# Antibody Fv variants at a loop-rich site on CYB_0055

## The starting interface

The starting design is an antibody Fv modelled against a surface, made mostly of loops, on the bacterial putative regulatory protein CYB_0055. All structures and binding outcomes described here are computed predictions, and none has been measured.

Target sequence: MDTRLINIGFGNIVAAGRVVAIVSPESAPIKRIISDARERGQLIDATYGRRTRAVIITDSGHVILSAIQPETVANRFLTAKPGLSEETE

Starting design: VH: EVQLVQSGAEVKKPGASVKVSCKASGYTFTKFYYHWVRQAPGQGLEWIGYIVPKQGNTTYRRKFQGRVTMTADTSTSTVYMELSSLRSEDTAVYYCARLRYIRETGTFKTYWGQGTLVTVSS VL: DVQVTQSPSSLSASVGDRVTITCRSSQSLLDSYYDYQLSWYLHKPGKAPQLLIYEVSNRASGVPDRFSGSGSGTDFTLTISSLQPEDFATYYCQQESEKTSTFGQGTKVEIK

Modelled complex:
């Protein structure tokens, strides 16, 4: 079982083992995924007024918006250890 | 129209505390995070920290750790910054601010309070 | 904390001049491990700071084309291609991440 935890900004943390995809918000299909998740109450907006940079799709059907670039989030997956991300404080 | 309205000027003695308020209007308060920034006479802008009202979490610049406390009251759409153990070098204009990304234009807007002068003098 | 340092601290220029202000950060702002933002602000006495440039090179709403930003890694530049009378101000670079923010010490632009 993947026990890694990934910081996605503002102290918000996602379980790495529950993430299906990390995508950019620019395309029409992804915008539709966002709007569909909002309508069904499964959209988690963790941007707090910053630009959405990454769209994180989970295996529960929740969609999470982050202001951290998709490449940065993906790299945290590659380098994460069990527990919180490598960045502290 | 979006506004950030701050509390009035304060005069304090060294060692006292000050609590500055910043009331938000014209939008959904909890969708944003809020910065506090100060400017001492003849000095540049200095970031103090931010608060995320929906979560209640804060982040402070290291030099203010232990002296600053930021809080939010969602029922009044107000954020607060309290600075304790005041010194003369804390004399400054204190600003609250937030940013909003506007997807329709691909740009940012900034919103700043009018500033609150805090004077620390013996 | 990430530090940012501006150069010069002040300058004098004439209307129509090209003005360049630099900002250096203590850490790379475009490193794939860190998601930092670099912005430029204009600040006049008695007014709130005004955002000019965000994310290195993007002009904020209502900012004239004469303002441009560039840079990467640790070195960043604000350029005013043709200085106007209303451009008398102090300019600040700012870095911001989800963990910290810092301003440069400022660059005062004065007209000769």
């Amino acid at each position: 079982m993947d026990t890694r935890l990934i910081n996605i900004g503002f102290g918000n943390i996602v379980a790495a083992g529950r993430v299906v995809a990390i995508v950019s918000p620019e395309s029409a299909p992804i915008k539709r995924i966002i709007s569909d998740a909002r309508e069904r109450g499964q959209l988690i907006d963790a941007t707090y007024g910053r630009r959405t940079r990454a769209v994180i799709i989970t295996d529960s059907g929740h969609v999470i918006l982050s202001a951290i670039q998709p490449e940065t989030v993906a790299n945290r997956f590659l380098t994460a250890k069990p527990g919180l991300s490598e960045e502290t404080e | 129209e979006v506004q950030l309205v701050q509390s009035g000027a304060e005069v304090k003695k060294p060692g006292a505390s000050v609590k500055v308020s910043c009331k938000a209007s014209g939008y959904t308060f909890t969708k944003f995070y809020y910065h506090w920034v100060r400017q001492a006479p003849g000095q540049g802008l200095e970031w103090i920290g931010y608060i995320v009202p929906k979560q209640g979490n804060t982040t402070y610049r290291r030099k203010f750790q232990g002296r600053v406390t930021m809080t939010a009251d969602t029922s009044t759409s107000t954020v607060y910054m309290e600075l304790s153990s005041l010194r003369s070098e804390d004399t400054a204009v204190y600003y609250c601010a937030r940013l909003r990304y506007i997807r329709e234009t691909g740009t940012f807007k900034t919103y700043w309070g009018q500033g609150t002068l805090v004077t620390v003098s013996s | 904390d990430v530090q940012v340092t501006q150069s010069p601290s002040s300058l004098s220029a004439s209307v129509g001049d090209r003005v360049t202000i630099t900002c250096r950060s203590s850490q790379s702002l475009l490193d794939s491990y860190y998601d930092y933002q670099l912005s430029w602000y204009l600040h006049k006495p008695g007014k709130a700071p005004q955002l000019l440039i965000y994310e290195v090179s993007n002009r904020a709403s209502g900012v004239p084309d004469r303002f441009s930003g560039s840079g990467s890694g640790t070195d960043f530049t604000l350029t005013i291609s043709s200085l106007q009378p209303e451009d008398f101000a102090t300019y600040y670079c700012q870095q911001e991440s989800e963990k910290t923010s810092t301003f440069g010490q400022g660059t005062k632009v004065e007209i000769k």

Residues are numbered sequentially along each chain, not by an antibody scheme. Binder residues are labelled heavy or light.

The heavy chain sits across two target loops, one carrying F10 and the other running from Y48 to R51. Heavy Y33, Y50 and V52 gather around target F10, while heavy Y33 and Y101 make main-chain hydrogen bonds with target Y48 and G49, respectively. The light chain supplies negative charge, pairing light E55 with target R51 and R53, and light E98 with target R76. Each trial makes a swap in the current lead, which at first is the starting design.

## Heavy-chain loops over target F10 and Y48 to R51

Trial 1. Heavy Y101R, applied to this binder, yields a much looser predicted binder of the target. The tyrosine, in CDR-H3, lies against target R50 and R51 while its backbone pairs with target G49. The arginine variant cannot be placed reliably, so its contacts are unknown. A plausible reading is that an aromatic ring suits a pair of arginines, whereas another positive charge repels them.

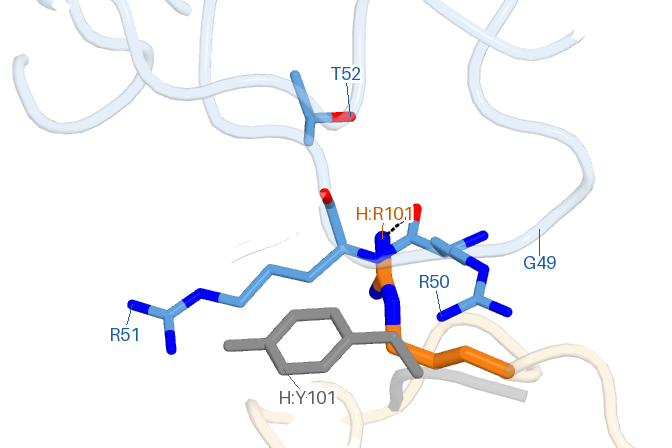
Heavy Y101R beside target G49, R50, R51 and T52, with the old side chain in gray, the new one in orange and target residues in blue. Throughout, dashed lines are the polar contacts of just the one model drawn; the text counts only contacts that most of the models share.

Trial 2. Bottom line on heavy Y33A: predicted binding is unaffected. This CDR-H1 tyrosine touches target F10, Y48 and R50. Alanine gives up the packing against the latter two but keeps the F10 contact and the main-chain bond to Y48, and light D35 gains packing against target Q69. The backbone may therefore matter more here than the ring. The swap is not kept.

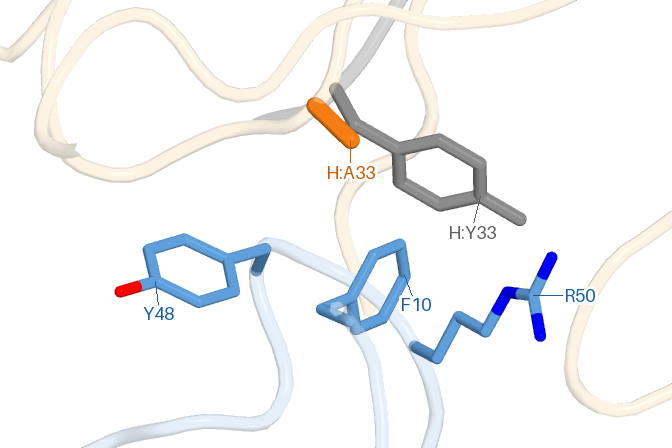
Heavy Y33A with target F10, Y48 and R50.

Trial 3. Predicted binding to the target after heavy Q55F: reduced. The glutamine, in CDR-H2, hydrogen-bonds to target N12 and Y48. Phenylalanine merely rests against N12, and light D35 also loses a hydrogen bond to target Q69. A ring with no donor or acceptor seems a poor match for these polar partners, and the starting design remains the current lead.

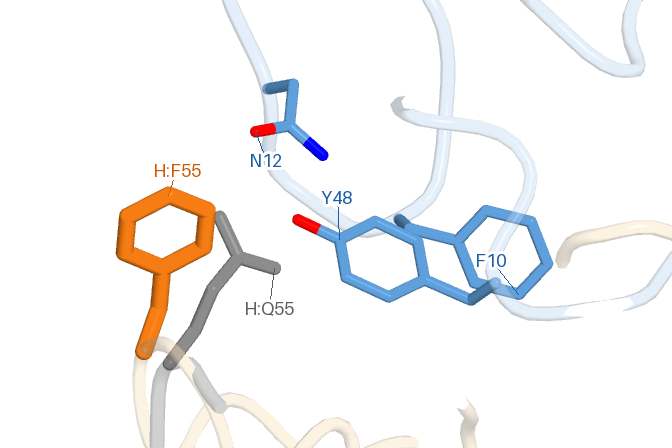
Heavy Q55F with target F10, N12 and Y48.

Trial 4. Heavy V52L yields a far looser binder in the model. The valine, also in CDR-H2, nestles against target F10 and Y48, and no dependable arrangement of the complex emerges with leucine. Both side chains are hydrophobic, so shape is the likelier cause: leucine is longer and branches farther from the backbone, which may crowd the two rings.

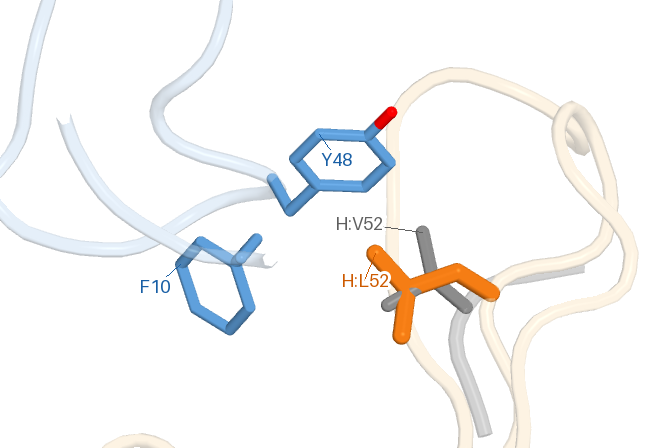
Heavy V52L with target F10 and Y48.

## The light chain near target R50, and CDR-H2

Trial 5. The bottom line on light S97D is no real change in computed binding. This CDR-L3 serine only grazes target R50, and aspartate finds no lasting partner on the target. An acid placed near an arginine does not necessarily form a salt bridge, and the serine stays.

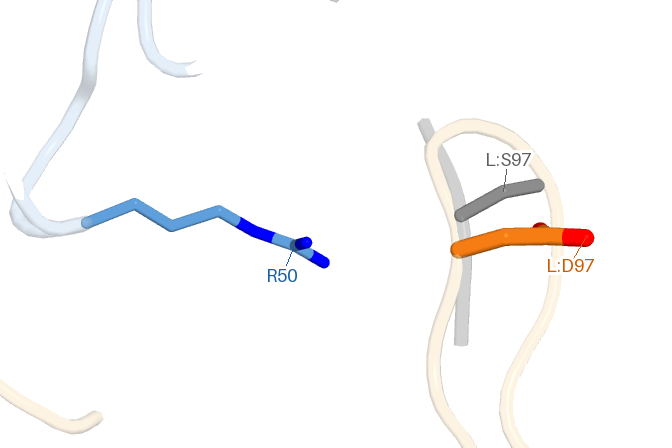
Light S97D with target R50.

Trial 6. Predicted binding to the target after heavy N57Y: improved. The asparagine in CDR-H2 hydrogen-bonds to the backbone of target F10. Tyrosine trades that bond for packing across target F10 and G11. Glycine leaves the main chain exposed, which probably lets a flat ring lie close and cover more of the loop. The swap is carried into the current lead.

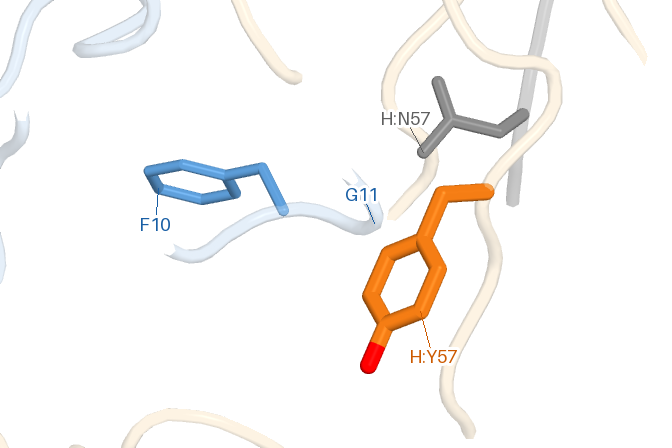
Heavy N57Y with target F10 and G11.

Trial 7. Heavy V52F, applied to the current lead, yields a much looser predicted binder. Where valine fits against target F10 and Y48, phenylalanine leaves the complex without a trustworthy pose. Aromatic neighbours might seem to invite another ring, but this result and the leucine one together suggest little room for anything larger than valine.

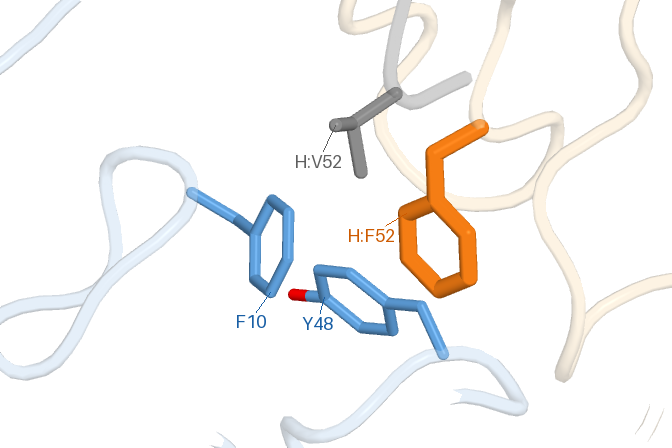
Heavy V52F with target F10 and Y48.

Trial 8. Bottom line on light Q37E: modelled binding is about the same. In the current lead this CDR-L1 glutamine hydrogen-bonds to target R50, and glutamate makes salt bridges with both R50 and R53. Nearby, light S32 and Y33 gain hydrogen bonds to target N75 and R76, respectively, light Y33 leaves target T72, and light D35 shifts its packing from target R53 to I68. The cost of stripping water from the charges may offset the new bridges. The swap is not kept.

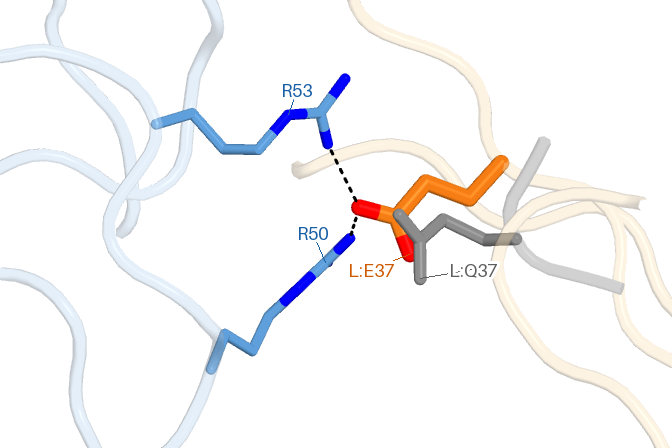
Light Q37E with target R50 and R53.

Trial 9. Binding to the target after heavy Q55N is predicted to improve. In the current lead the glutamine touches and hydrogen-bonds to target N12. Asparagine, one methylene shorter, bonds to the backbone of target F10 instead, the partner that heavy N57 had in the starting design. Taken with heavy Q55F, this suggests that the position suits a polar amide, and that the shorter, less flexible one fits better alongside heavy Y57. The current lead now carries heavy Q55N+N57Y.

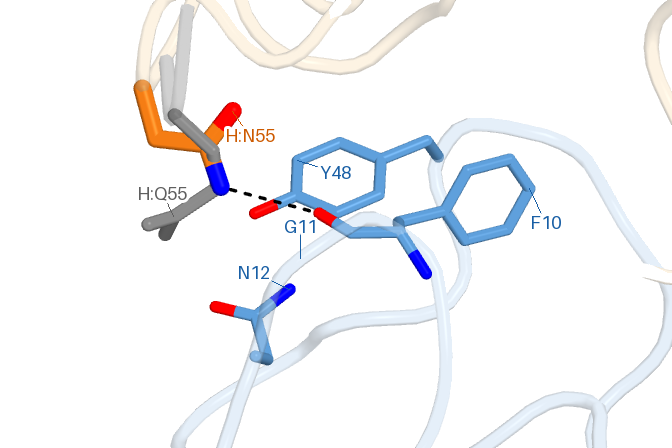
Heavy Q55N with target F10, G11, N12 and Y48.

## CDR-H1 and CDR-L1

Trial 10. Heavy T30V yields a binder predicted to be equivalent to the current lead. Threonine and valine alike scarcely reach target Y48 from this CDR-H1 position, so the hydroxyl appears to matter little. Light S32, Y33 and D35 pick up contacts with target T72, N75 and Q69, respectively, without a net benefit, and the threonine stays.

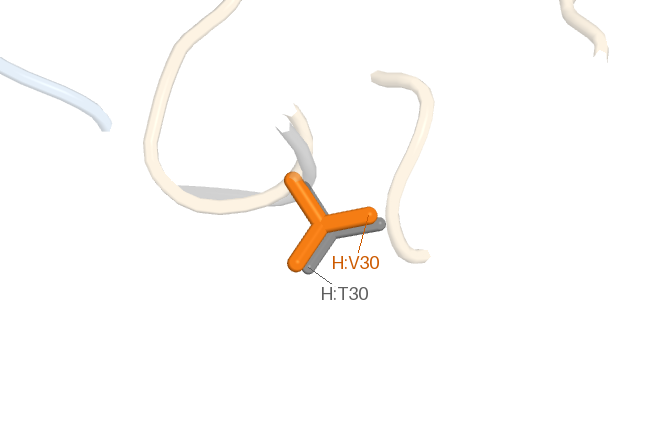
Heavy T30V, with no target residue near enough to be drawn.

Trial 11. For light Y33D, the bottom line is unaffected binding in the model. This CDR-L1 tyrosine leans on target R76, in a helix. Aspartate hydrogen-bonds to target N75 and, through its own backbone, to R76. Heavy F108 also settles against target R50 and R51, and light D35 against target I68. The new contacts seem to be a roughly even trade for the ring, and the swap is not kept.

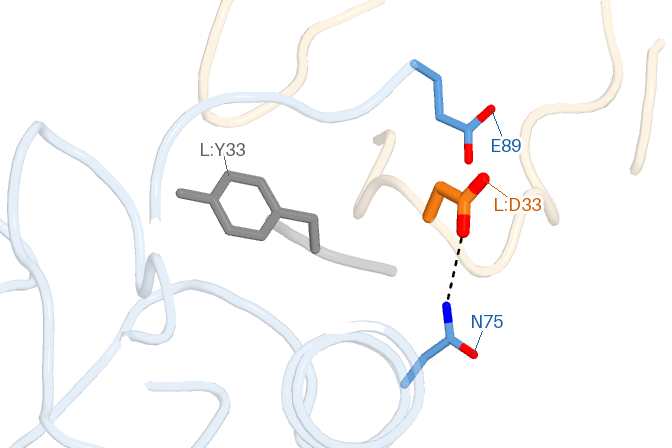
Light Y33D with target N75 and E89, the old binder overlaid on the new pose.

## Heavy-chain aromatics and the CDR-L1 backbone

Trial 12. Computed binding to the target after heavy F108Y: improved. In the current lead this CDR-H3 phenylalanine only brushes target G49, R50 and R51. Tyrosine packs against R50 and hydrogen-bonds to the backbone of R51, so the added hydroxyl probably anchors a ring that otherwise sits loosely. The backbones of light S32 and Y33 also gain hydrogen bonds, to target T72 and Q69, respectively. The swap joins the current lead.

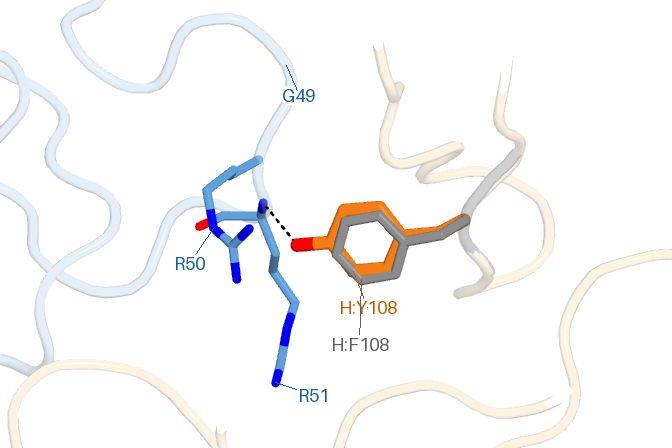
Heavy F108Y with target G49, R50 and R51.

Trial 13. Heavy Y57F, applied to this binder, yields predicted binding on a par with the current lead. Phenylalanine covers target F10 and G11 just as tyrosine does, which points to the ring, more than the hydroxyl, as the source of the gain in trial 6. Light Y33 loses its contacts with target Q69 and R76, and light Y34 parts from target A67, at no evident cost. The tyrosine is retained.

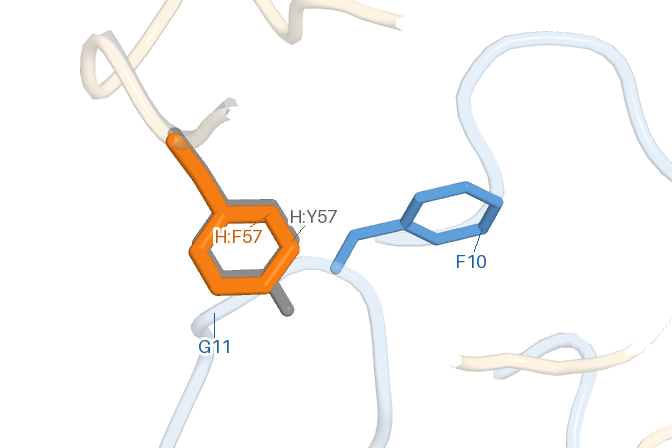
Heavy Y57F with target F10 and G11.

Trial 14. Bottom line on light S32P: binding is expected to be unaffected. The serine backbone hydrogen-bonds to target T72, whereas the proline backbone bonds to target N75. Light Y33 and Y34 lose the same contacts as in trial 13, while light D35 gains packing against target I68 and T72 and a bond to the Q69 backbone. CDR-L1 appears to have several comparable ways of meeting this surface. The serine stays.

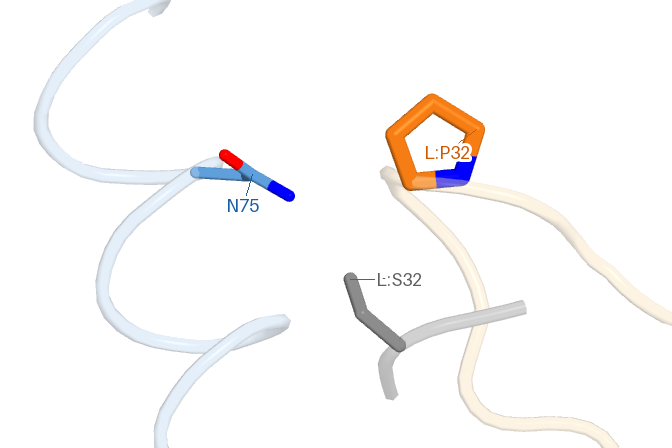
Light S32P with target N75, the old binder overlaid on the new pose.

Trial 15. Predicted binding to the target after heavy F32W: essentially unchanged. Either ring at this CDR-H1 position lies against target G49, and the larger one reaches no new partner. Light Y33 again loses its main-chain bond to target Q69. The site seems to tolerate extra bulk without rewarding it, and the swap is not kept.

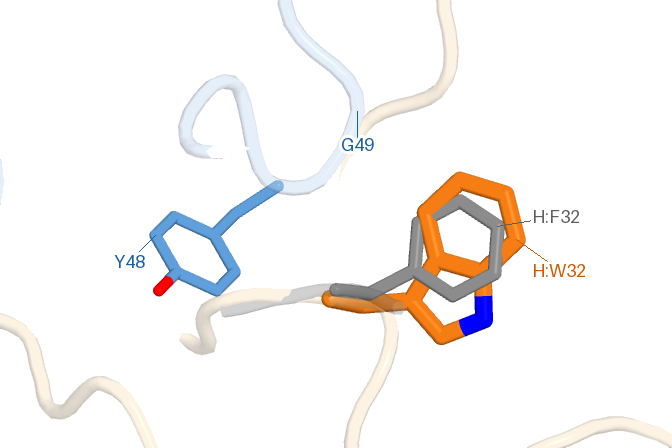
Heavy F32W with target Y48 and G49.

## The interface as a whole

The best design in the series carries heavy Q55N+N57Y+F108Y with an unchanged light chain. It is predicted to bind far better than the starting design, and its interface is modelled with confidence.

Final design: VH: EVQLVQSGAEVKKPGASVKVSCKASGYTFTKFYYHWVRQAPGQGLEWIGYIVPKNGYTTYRRKFQGRVTMTADTSTSTVYMELSSLRSEDTAVYYCARLRYIRETGTYKTYWGQGTLVTVSS VL: DVQVTQSPSSLSASVGDRVTITCRSSQSLLDSYYDYQLSWYLHKPGKAPQLLIYEVSNRASGVPDRFSGSGSGTDFTLTISSLQPEDFATYYCQQESEKTSTFGQGTKVEIK

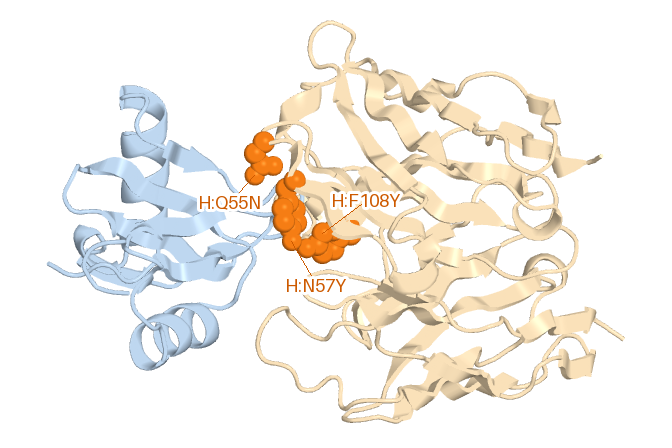
The whole final complex, with the target in pale blue, the binder in pale orange and the side chains that differ from the start as orange spheres.

Around target F10, G11 and Y48, the predictions favor close hydrophobic packing supported by hydrogen bonds to the target backbone. This means a compact valine at heavy 52, a short amide at heavy 55, and tyrosine or phenylalanine at heavy 57. Heavy Y33, Y50 and K54 complete the patch, although the ring of Y33 appears dispensable and the other two are untested.

Along target G49 to R51, the predictions favor tyrosines at heavy 101 and 108, each combining arginine packing with a bond to the target main chain. Light D35, E55, E96 and E98 form salt bridges with target R53, R51, R50 and R76, respectively, though no trial isolates their contributions. Further acids at light 33, 37 or 97 bring no predicted gain, even when they add contacts.

The changes that the predictions disfavor are a larger side chain at heavy 52, a positive charge in place of the ring at heavy 101 and, less severely, a nonpolar ring in place of the amide at heavy 55.